# Editing a minibinder against a Variovorax Rieske protein

The starting design was a helical minibinder of 73 residues, modelled against a Rieske (2Fe-2S) protein, or possibly one domain of it, from an unclassified Variovorax.

Target sequence: MNSLRWISLPGFAPPQAGTRRFLRVEDRSLLVFCIDDVMHAIEDGCPHAGASFFGASLEGCVVKCPAHGLRFDLRTGCMVGGPGLKLKKLPIVFVDGTWRVAFDESPA

Starting binder sequence: SPYSYEDNAEFAYRFAKENGASESTYDMVKMYSEKYIKEKKKQGASDEEIEKLKRKYNGYLKEIKEELKKQNQ

Structure prediction before any mutation:
Amino acid sequence: MNSLRWISLPGFAPPQAGTRRFLRVEDRSLLVFCIDDVMHAIEDGCPHAGASFFGASLEGCVVKCPAHGLRFDLRTGCMVGGPGLKLKKLPIVFVDGTWRVAFDESPA
Amino acid sequence: SPYSYEDNAEFAYRFAKENGASESTYDMVKMYSEKYIKEKKKQGASDEEIEKLKRKYNGYLKEIKEELKKQNQ
């Protein structure tokens, strides 16, 4: 059973290829990246120390945390070369003319 | 954590100054400064300290908004 809660993003314009956009959705900080026409959404903040990824360097699908240089693959959320740390990836889709993002509401 | 809501708000403001204002940088300053102020209230900051923070970040937001208006002219 899927415990995702979908939120519509009326008026959201996806960022241009190779760019990113910050969104406030409810009380959450989101970043949406456009890479090869694929949208990748994360909750903003490096899982190590909370630094924003808005200005982080991006090589392919790998974003580098500006604070300590930890690298994360936007496709999976996983840290490159290390165990345990993971981006808070959010599903994002275009359905019926509207972008939507999902929050995971699985039990703690 | 070496990075806080204050740090992210300050980063967004500097980014806007150095790279140009955007809706993203405006929204980041607004959101992270609000979270920081809420955190300071929970920690027992005085009304005077809270008002000083509000004035500071309202100033940042005003600067970013004015730059956005110039870009749209």

The binder's N-terminal loop lay against target Ala49 to Ala51 and Ala67, and its first helix ran past target Gly50 to Gly55. Its second helix covered target Phe22 and Phe54, and reached target Arg24, Asp27 and Asp44 with polar side chains.

All structures and binding changes described here are a computer model's predictions, not laboratory observations. Each variant was compared with the parent sequence, meaning the best design up to that point. Edits always refer to binder residues.

## p.Asp27Asn

The edit p.Asp27Asn was predicted to be severely damaging. Binder Asp27 had rested against target Phe22, but the variant could not be placed reliably. Asparagine keeps the shape and removes the charge, and that contact alone did not explain so large an effect.

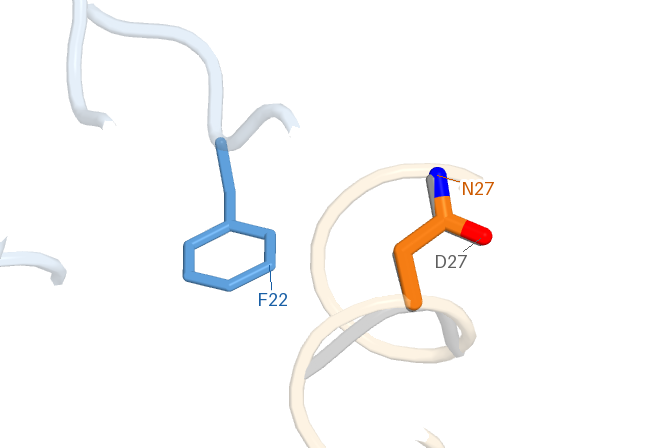
The edit p.Asp27Asn overlaid on the parent's pose near target Phe22, with the old side chain gray, the new one orange and target residues blue. The close-ups each come from a single predicted structure, whose polar contacts are dashed; a bond that most other predictions lack is treated as absent in the text.

## p.Phe15Leu and p.Met28Leu

The calculation strongly disfavored p.Phe15Leu with p.Met28Leu. Binder Phe15 had covered target Phe54 and Gly55, while binder Met28 spanned target Phe22 and Phe54. No dependable pose remained. Leucine is also hydrophobic, so shape may have mattered, though neither edit could be singled out.

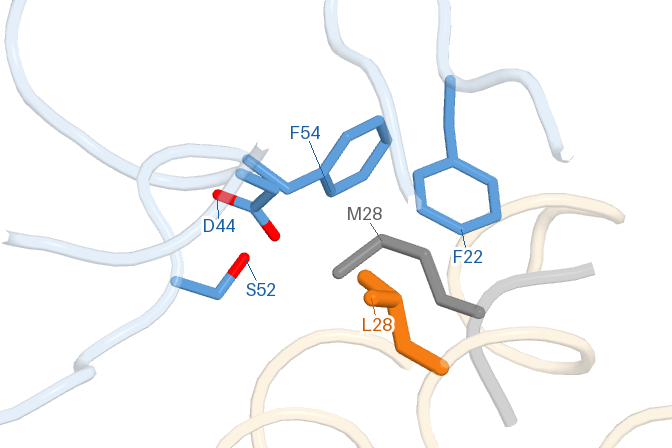
The edit p.Met28Leu with target Phe22, Asp44, Ser52 and Phe54.

## p.Tyr3Glu and p.Tyr32Asp

Together, p.Tyr3Glu and p.Tyr32Asp were predicted to be highly damaging, and the binder's position became uncertain. Binder Tyr3 had lain on target Gly50, Ala51 and Ala67, with a backbone hydrogen bond to Ala49. Binder Tyr32 had touched target Phe22 and Ser29 and hydrogen-bonded to Asp44. The acids removed aromatic surface, and one may have repelled target Asp44.

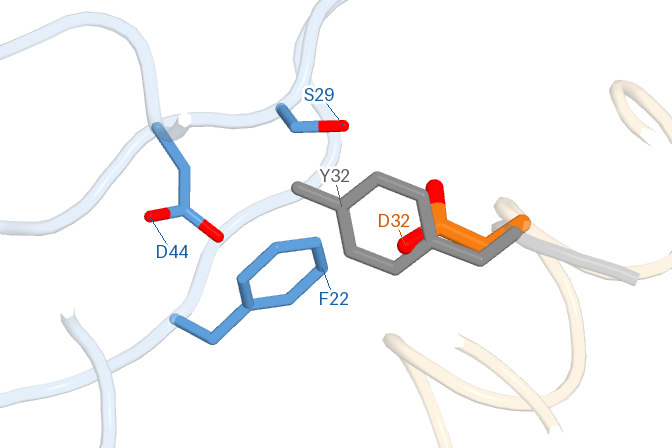
The edit p.Tyr32Asp overlaid on the parent's pose, with target Phe22, Ser29 and Asp44.

## p.Pro2Val and p.Tyr32Gly

Combining p.Pro2Val with p.Tyr32Gly was heavily disfavored by the calculation, which found no convincing arrangement. Binder Pro2 had contacted only target Ala49. Glycine at 32 was the likelier cause, since it removes both ring and hydroxyl and tends to destabilize helices.

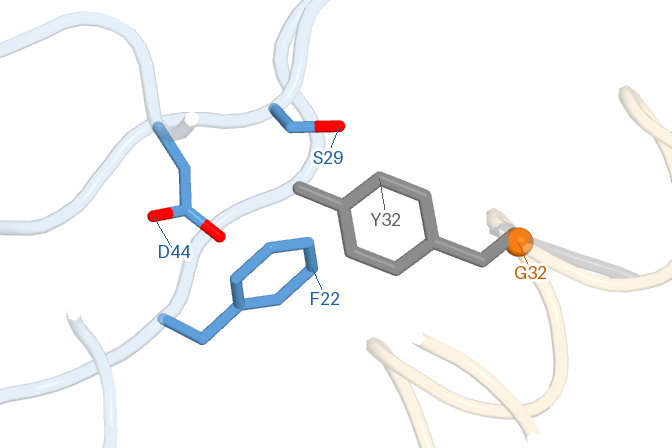
The edit p.Tyr32Gly superimposed on the parent's pose, with target Phe22, Ser29 and Asp44.

## p.Thr25Asp

On its own, p.Thr25Asp was predicted to be very damaging. Binder Thr25 had leaned on target Phe54, and the variant lacked a trustworthy pose. Trading threonine's methyl group for a charge probably suited this nonpolar surface poorly.

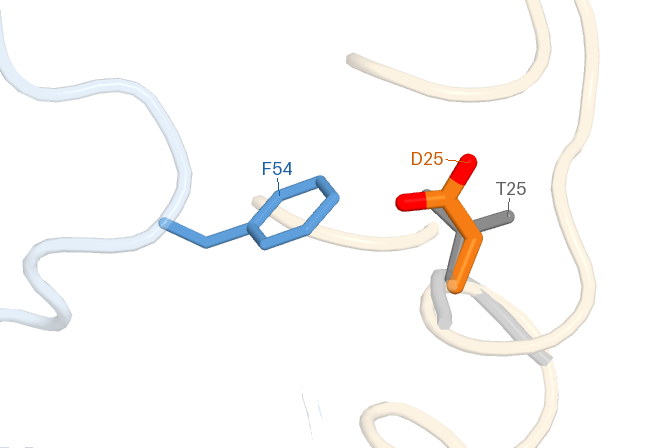
The edit p.Thr25Asp overlaid on the parent's pose beside target Phe54.

## p.Phe11Met

The calculation disfavored p.Phe11Met by a wide margin. Binder Phe11 had sat against target Phe54, whereas with methionine the docking was unresolved. A flexible chain apparently could not stand in for a flat, rigid ring.

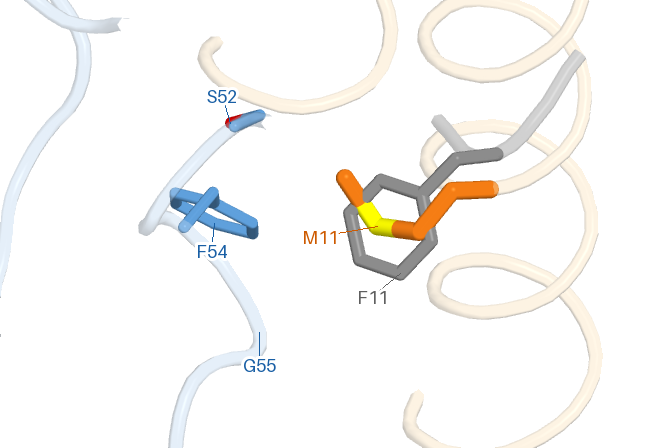
The edit p.Phe11Met with target Ser52, Phe54 and Gly55.

## p.Phe15Ile and p.Tyr32His

The pair p.Phe15Ile and p.Tyr32His was predicted to be severely damaging, leaving no reliable complex. Isoleucine removed the ring beside target Phe54 and Gly55, and histidine may have been too short to reach target Asp44. Either change could have been responsible.

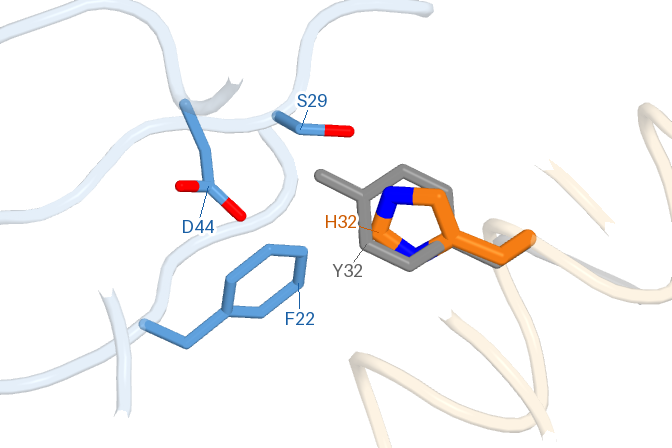
The edit p.Tyr32His overlaid on the parent's pose, with target Phe22, Ser29 and Asp44.

## p.Ser24Phe

The edit p.Ser24Phe was strongly disfavored by the calculation. Binder Ser24 had nestled against target Phe22 and Phe54 and hydrogen-bonded to the Phe22 backbone. The variant had no credible placement, perhaps because phenylalanine lacks the hydroxyl and needs much more room.

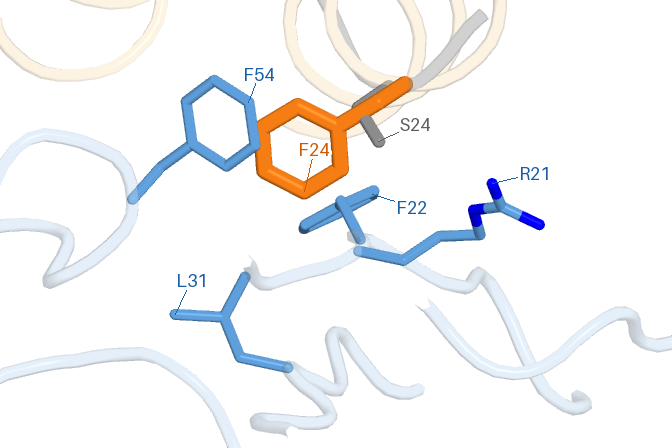
The edit p.Ser24Phe superimposed on the parent's pose, with target Arg21, Phe22, Leu31 and Phe54.

## p.Glu10Asp and p.Met31His

Together, p.Glu10Asp and p.Met31His were predicted to be advantageous, and both entered the parent sequence. Binder position 10 had no lasting target contact with either acid. Binder His31 kept methionine's contacts with target Phe22, Arg24, Asp27, Arg28 and Ser29 and added a hydrogen bond to Arg24, while binder Tyr32 stopped packing against target Ser29. Histidine was the more plausible contributor, but it was not tested alone.

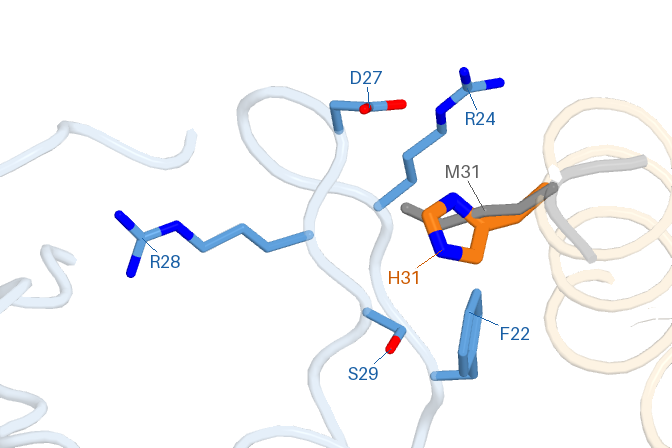
The edit p.Met31His with target Phe22, Arg24, Asp27, Arg28 and Ser29.

## p.Pro2Ile

The edit p.Pro2Ile was predicted to be tolerated, with essentially no change, and the parent sequence stayed. Isoleucine only grazed target Ala49, where proline had rested, suggesting that this contact contributed little.

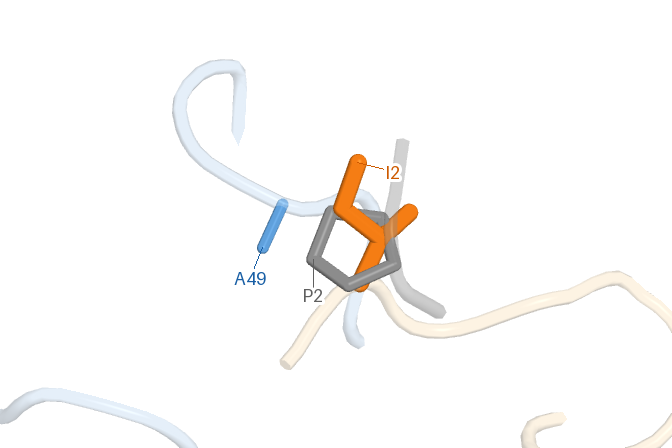
The edit p.Pro2Ile beside target Ala49.

## p.Thr25Asn

The calculation disfavored p.Thr25Asn. Binder Asn25 made only glancing contact with target Phe54, which threonine had packed against. As with aspartate, the missing methyl group offered a plausible explanation, here without any added charge.

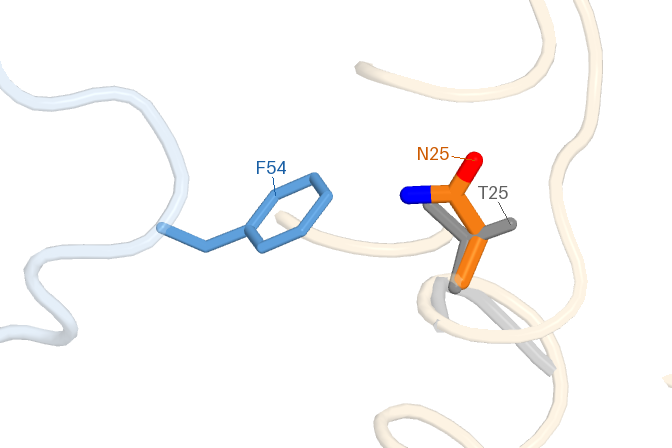
The edit p.Thr25Asn beside target Phe54.

## p.Tyr3Trp and p.Tyr32Phe

Pairing p.Tyr3Trp with p.Tyr32Phe was predicted to be damaging. Binder Trp3 preserved the backbone bond to target Ala49 and the packing on Ala51 and Ala67. Binder Phe32 still met target Phe22 but lost the hydrogen bonds that tyrosine made to Ser29 and Asp44 in this parent. The absent hydroxyl was a reasonable suspect, although binder Pro2 also left target Ala49 and binder Asn8 stopped packing against target Ser52.

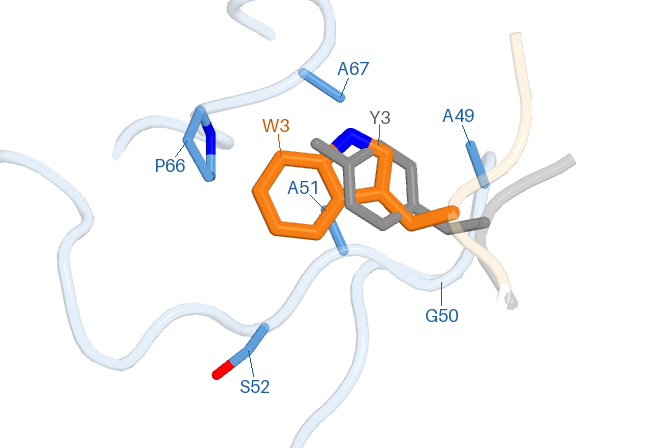
The edit p.Tyr3Trp with target Ala49, Gly50, Ala51, Ser52, Pro66 and Ala67.

## p.Lys35Glu

The edit p.Lys35Glu was predicted to be highly damaging. Binder Lys35 had formed a salt bridge with target Asp27 and a hydrogen bond to its backbone, while glutamate held no stable contact, probably because like charges repel. Nearby, binder His31 gained a hydrogen bond to target Ser29 but lost its packing on target Phe22, Asp27 and Arg28.

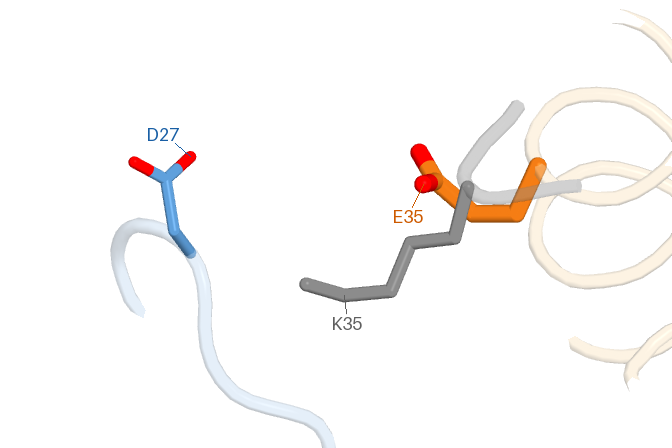
The edit p.Lys35Glu beside target Asp27.

## p.Lys30Glu and p.Tyr57Phe

The calculation favored p.Lys30Glu with p.Tyr57Phe, and both were carried forward. Binder position 30 only brushed target Arg24 before and after, and position 57, in the third helix, had no persistent target contact. Binder Pro2 lost its contact with target Ala49. The contacts did not explain the gain, though an acid near arginine might have improved the electrostatics.

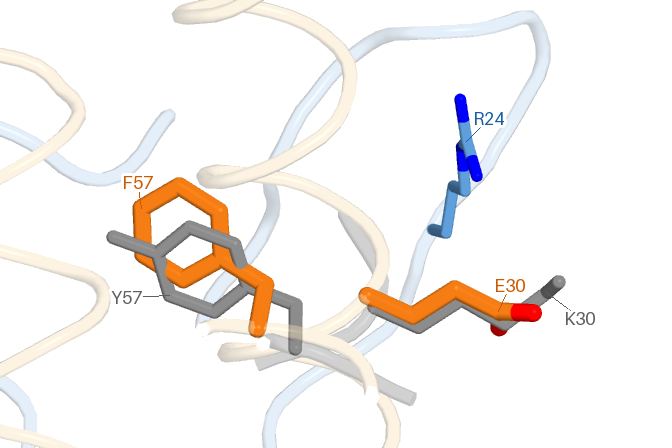
The edits p.Lys30Glu and p.Tyr57Phe, with target Arg24.

## p.Tyr3Pro and p.Ser24Asn

In combination, p.Tyr3Pro and p.Ser24Asn were predicted to be severely damaging. Binder Pro3 touched target Ala49 but gave up the backbone bond to it and the packing on Gly50, Ala51 and Ala67, as might be expected without an aromatic ring or backbone NH. Binder Asn24 kept serine's contacts. Elsewhere, binder Glu30 gained a salt bridge to target Arg24, but binder Phe15, Thr25 and His31 lost their packing on target Gly55, Phe54 and Asp27, respectively.

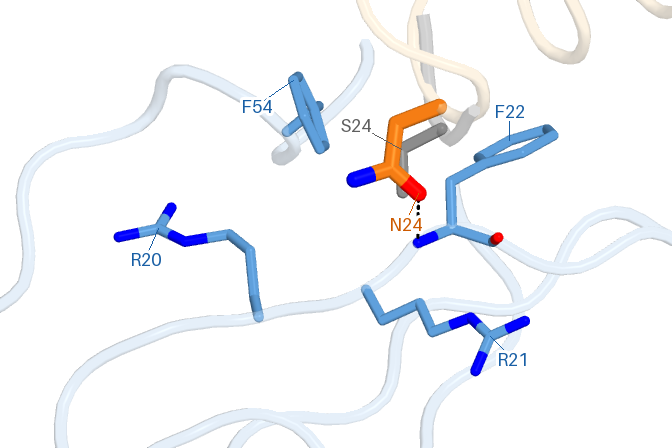
The edit p.Ser24Asn with target Arg20, Arg21, Phe22 and Phe54.

## p.Ser24Asn

Alone, p.Ser24Asn was disfavored by the calculation, though less than with p.Tyr3Pro, implying that proline had added harm. Asparagine again kept the bond to the target Phe22 backbone and the packing on Phe22 and Phe54. However, binder Asn8, Phe11 and Thr25 lost contact with target Ala51, Gly55 and Phe54, respectively. The larger side chain may have nudged the helices away.

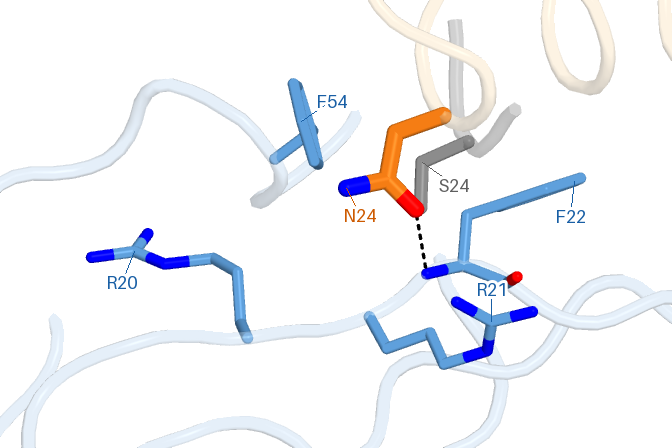
The edit p.Ser24Asn among target Arg20, Arg21, Phe22 and Phe54.

## p.Asn8Tyr and p.Phe15Leu

The calculation heavily disfavored p.Asn8Tyr with p.Phe15Leu. Binder Asn8 had hydrogen-bonded to the backbones of target Gly50 and Ser52, but tyrosine kept only the Gly50 bond. Binder Leu15 retained target Phe54 and lost Gly55. Binder Phe11 shifted from those residues to target Ser52, and binder Tyr3 lost its backbone bond to target Ala49, despite new packing there by itself and Pro2. The first helix seemed to have been reseated, through either edit or both.

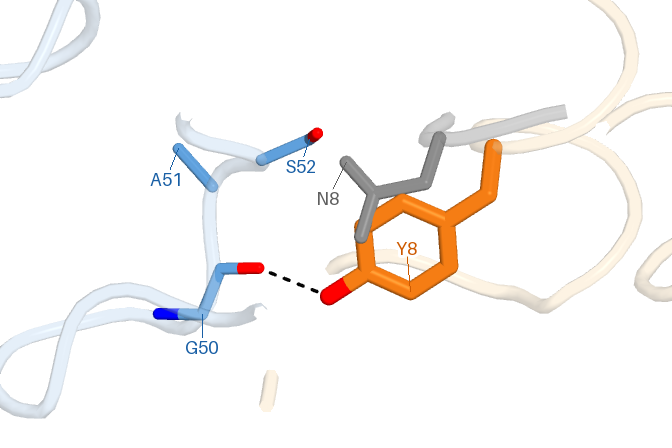
The edit p.Asn8Tyr with target Gly50, Ala51 and Ser52.

## p.His31Tyr

The edit p.His31Tyr was predicted to be advantageous and was kept. Binder Tyr31 packed against target Phe22, Arg24, Arg28 and Ser29, giving up histidine's Asp27 contact and Arg24 hydrogen bond. Binder Tyr32 also lost its bond to target Ser29. Those bonds thus appeared dispensable, and a broader ring may have fitted this surface better, although the contacts alone did not account for the gain.

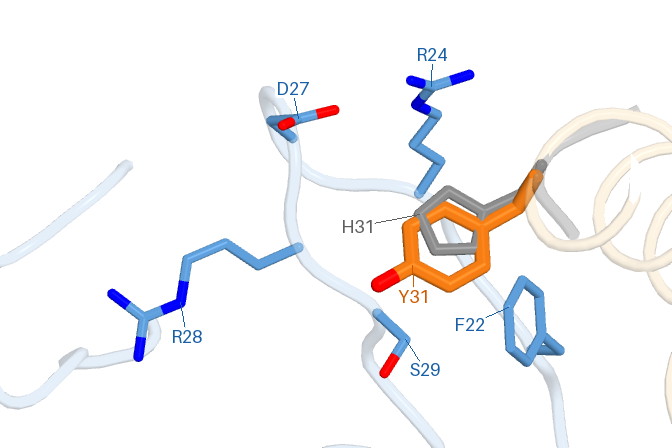
The edit p.His31Tyr with target Phe22, Arg24, Asp27, Arg28 and Ser29.

## The resulting design

The best design carried p.Glu10Asp, p.Lys30Glu, p.Met31Tyr and p.Tyr57Phe. It was strongly favored over the start by the calculation, and its interface was predicted with confidence.

Final binder sequence: SPYSYEDNADFAYRFAKENGASESTYDMVEYYSEKYIKEKKKQGASDEEIEKLKRKFNGYLKEIKEELKKQNQ

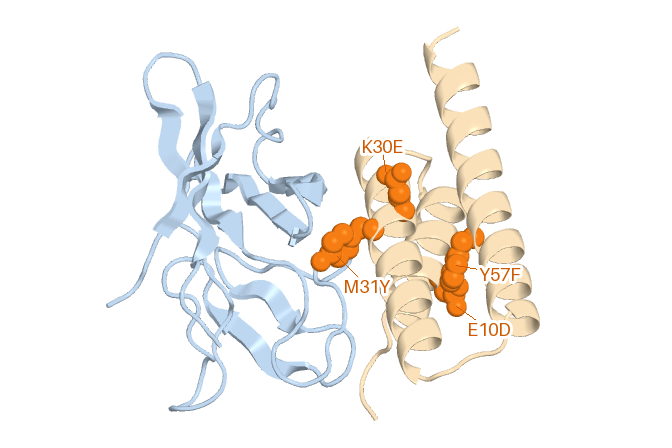
The whole final complex, with the target pale blue, the binder pale orange and side chains that differ from the start as orange spheres.

## What this target wants

The predictions favored close coverage of target Phe22 and Phe54. The best design supplied it with phenylalanine at binder positions 11 and 15, methionine at 28, threonine at 25, aspartate at 27 and a small, hydrogen-bonding serine at 24. At binder position 31, tyrosine was preferred to histidine.

Around this core, the predictions favored keeping binder Lys35 opposite target Asp27, and Tyr32 bonded to target Asp44. Binder Tyr3 and Asn8 held the backbone of the target loop from Ala49 to Ser52. Support for positions 3, 8, 15, 28 and 32 came from paired edits and was less certain, as was the benefit of Asp10, Glu30 and Phe57. Binder Glu34 kept its salt bridge with target Arg24 but was never varied, and position 2 appeared permissive.

The calculation argued against larger side chains at binder position 24, aspartate or asparagine at 25, asparagine at 27, an acid at 35, and replacing the aromatic rings that faced target Phe54.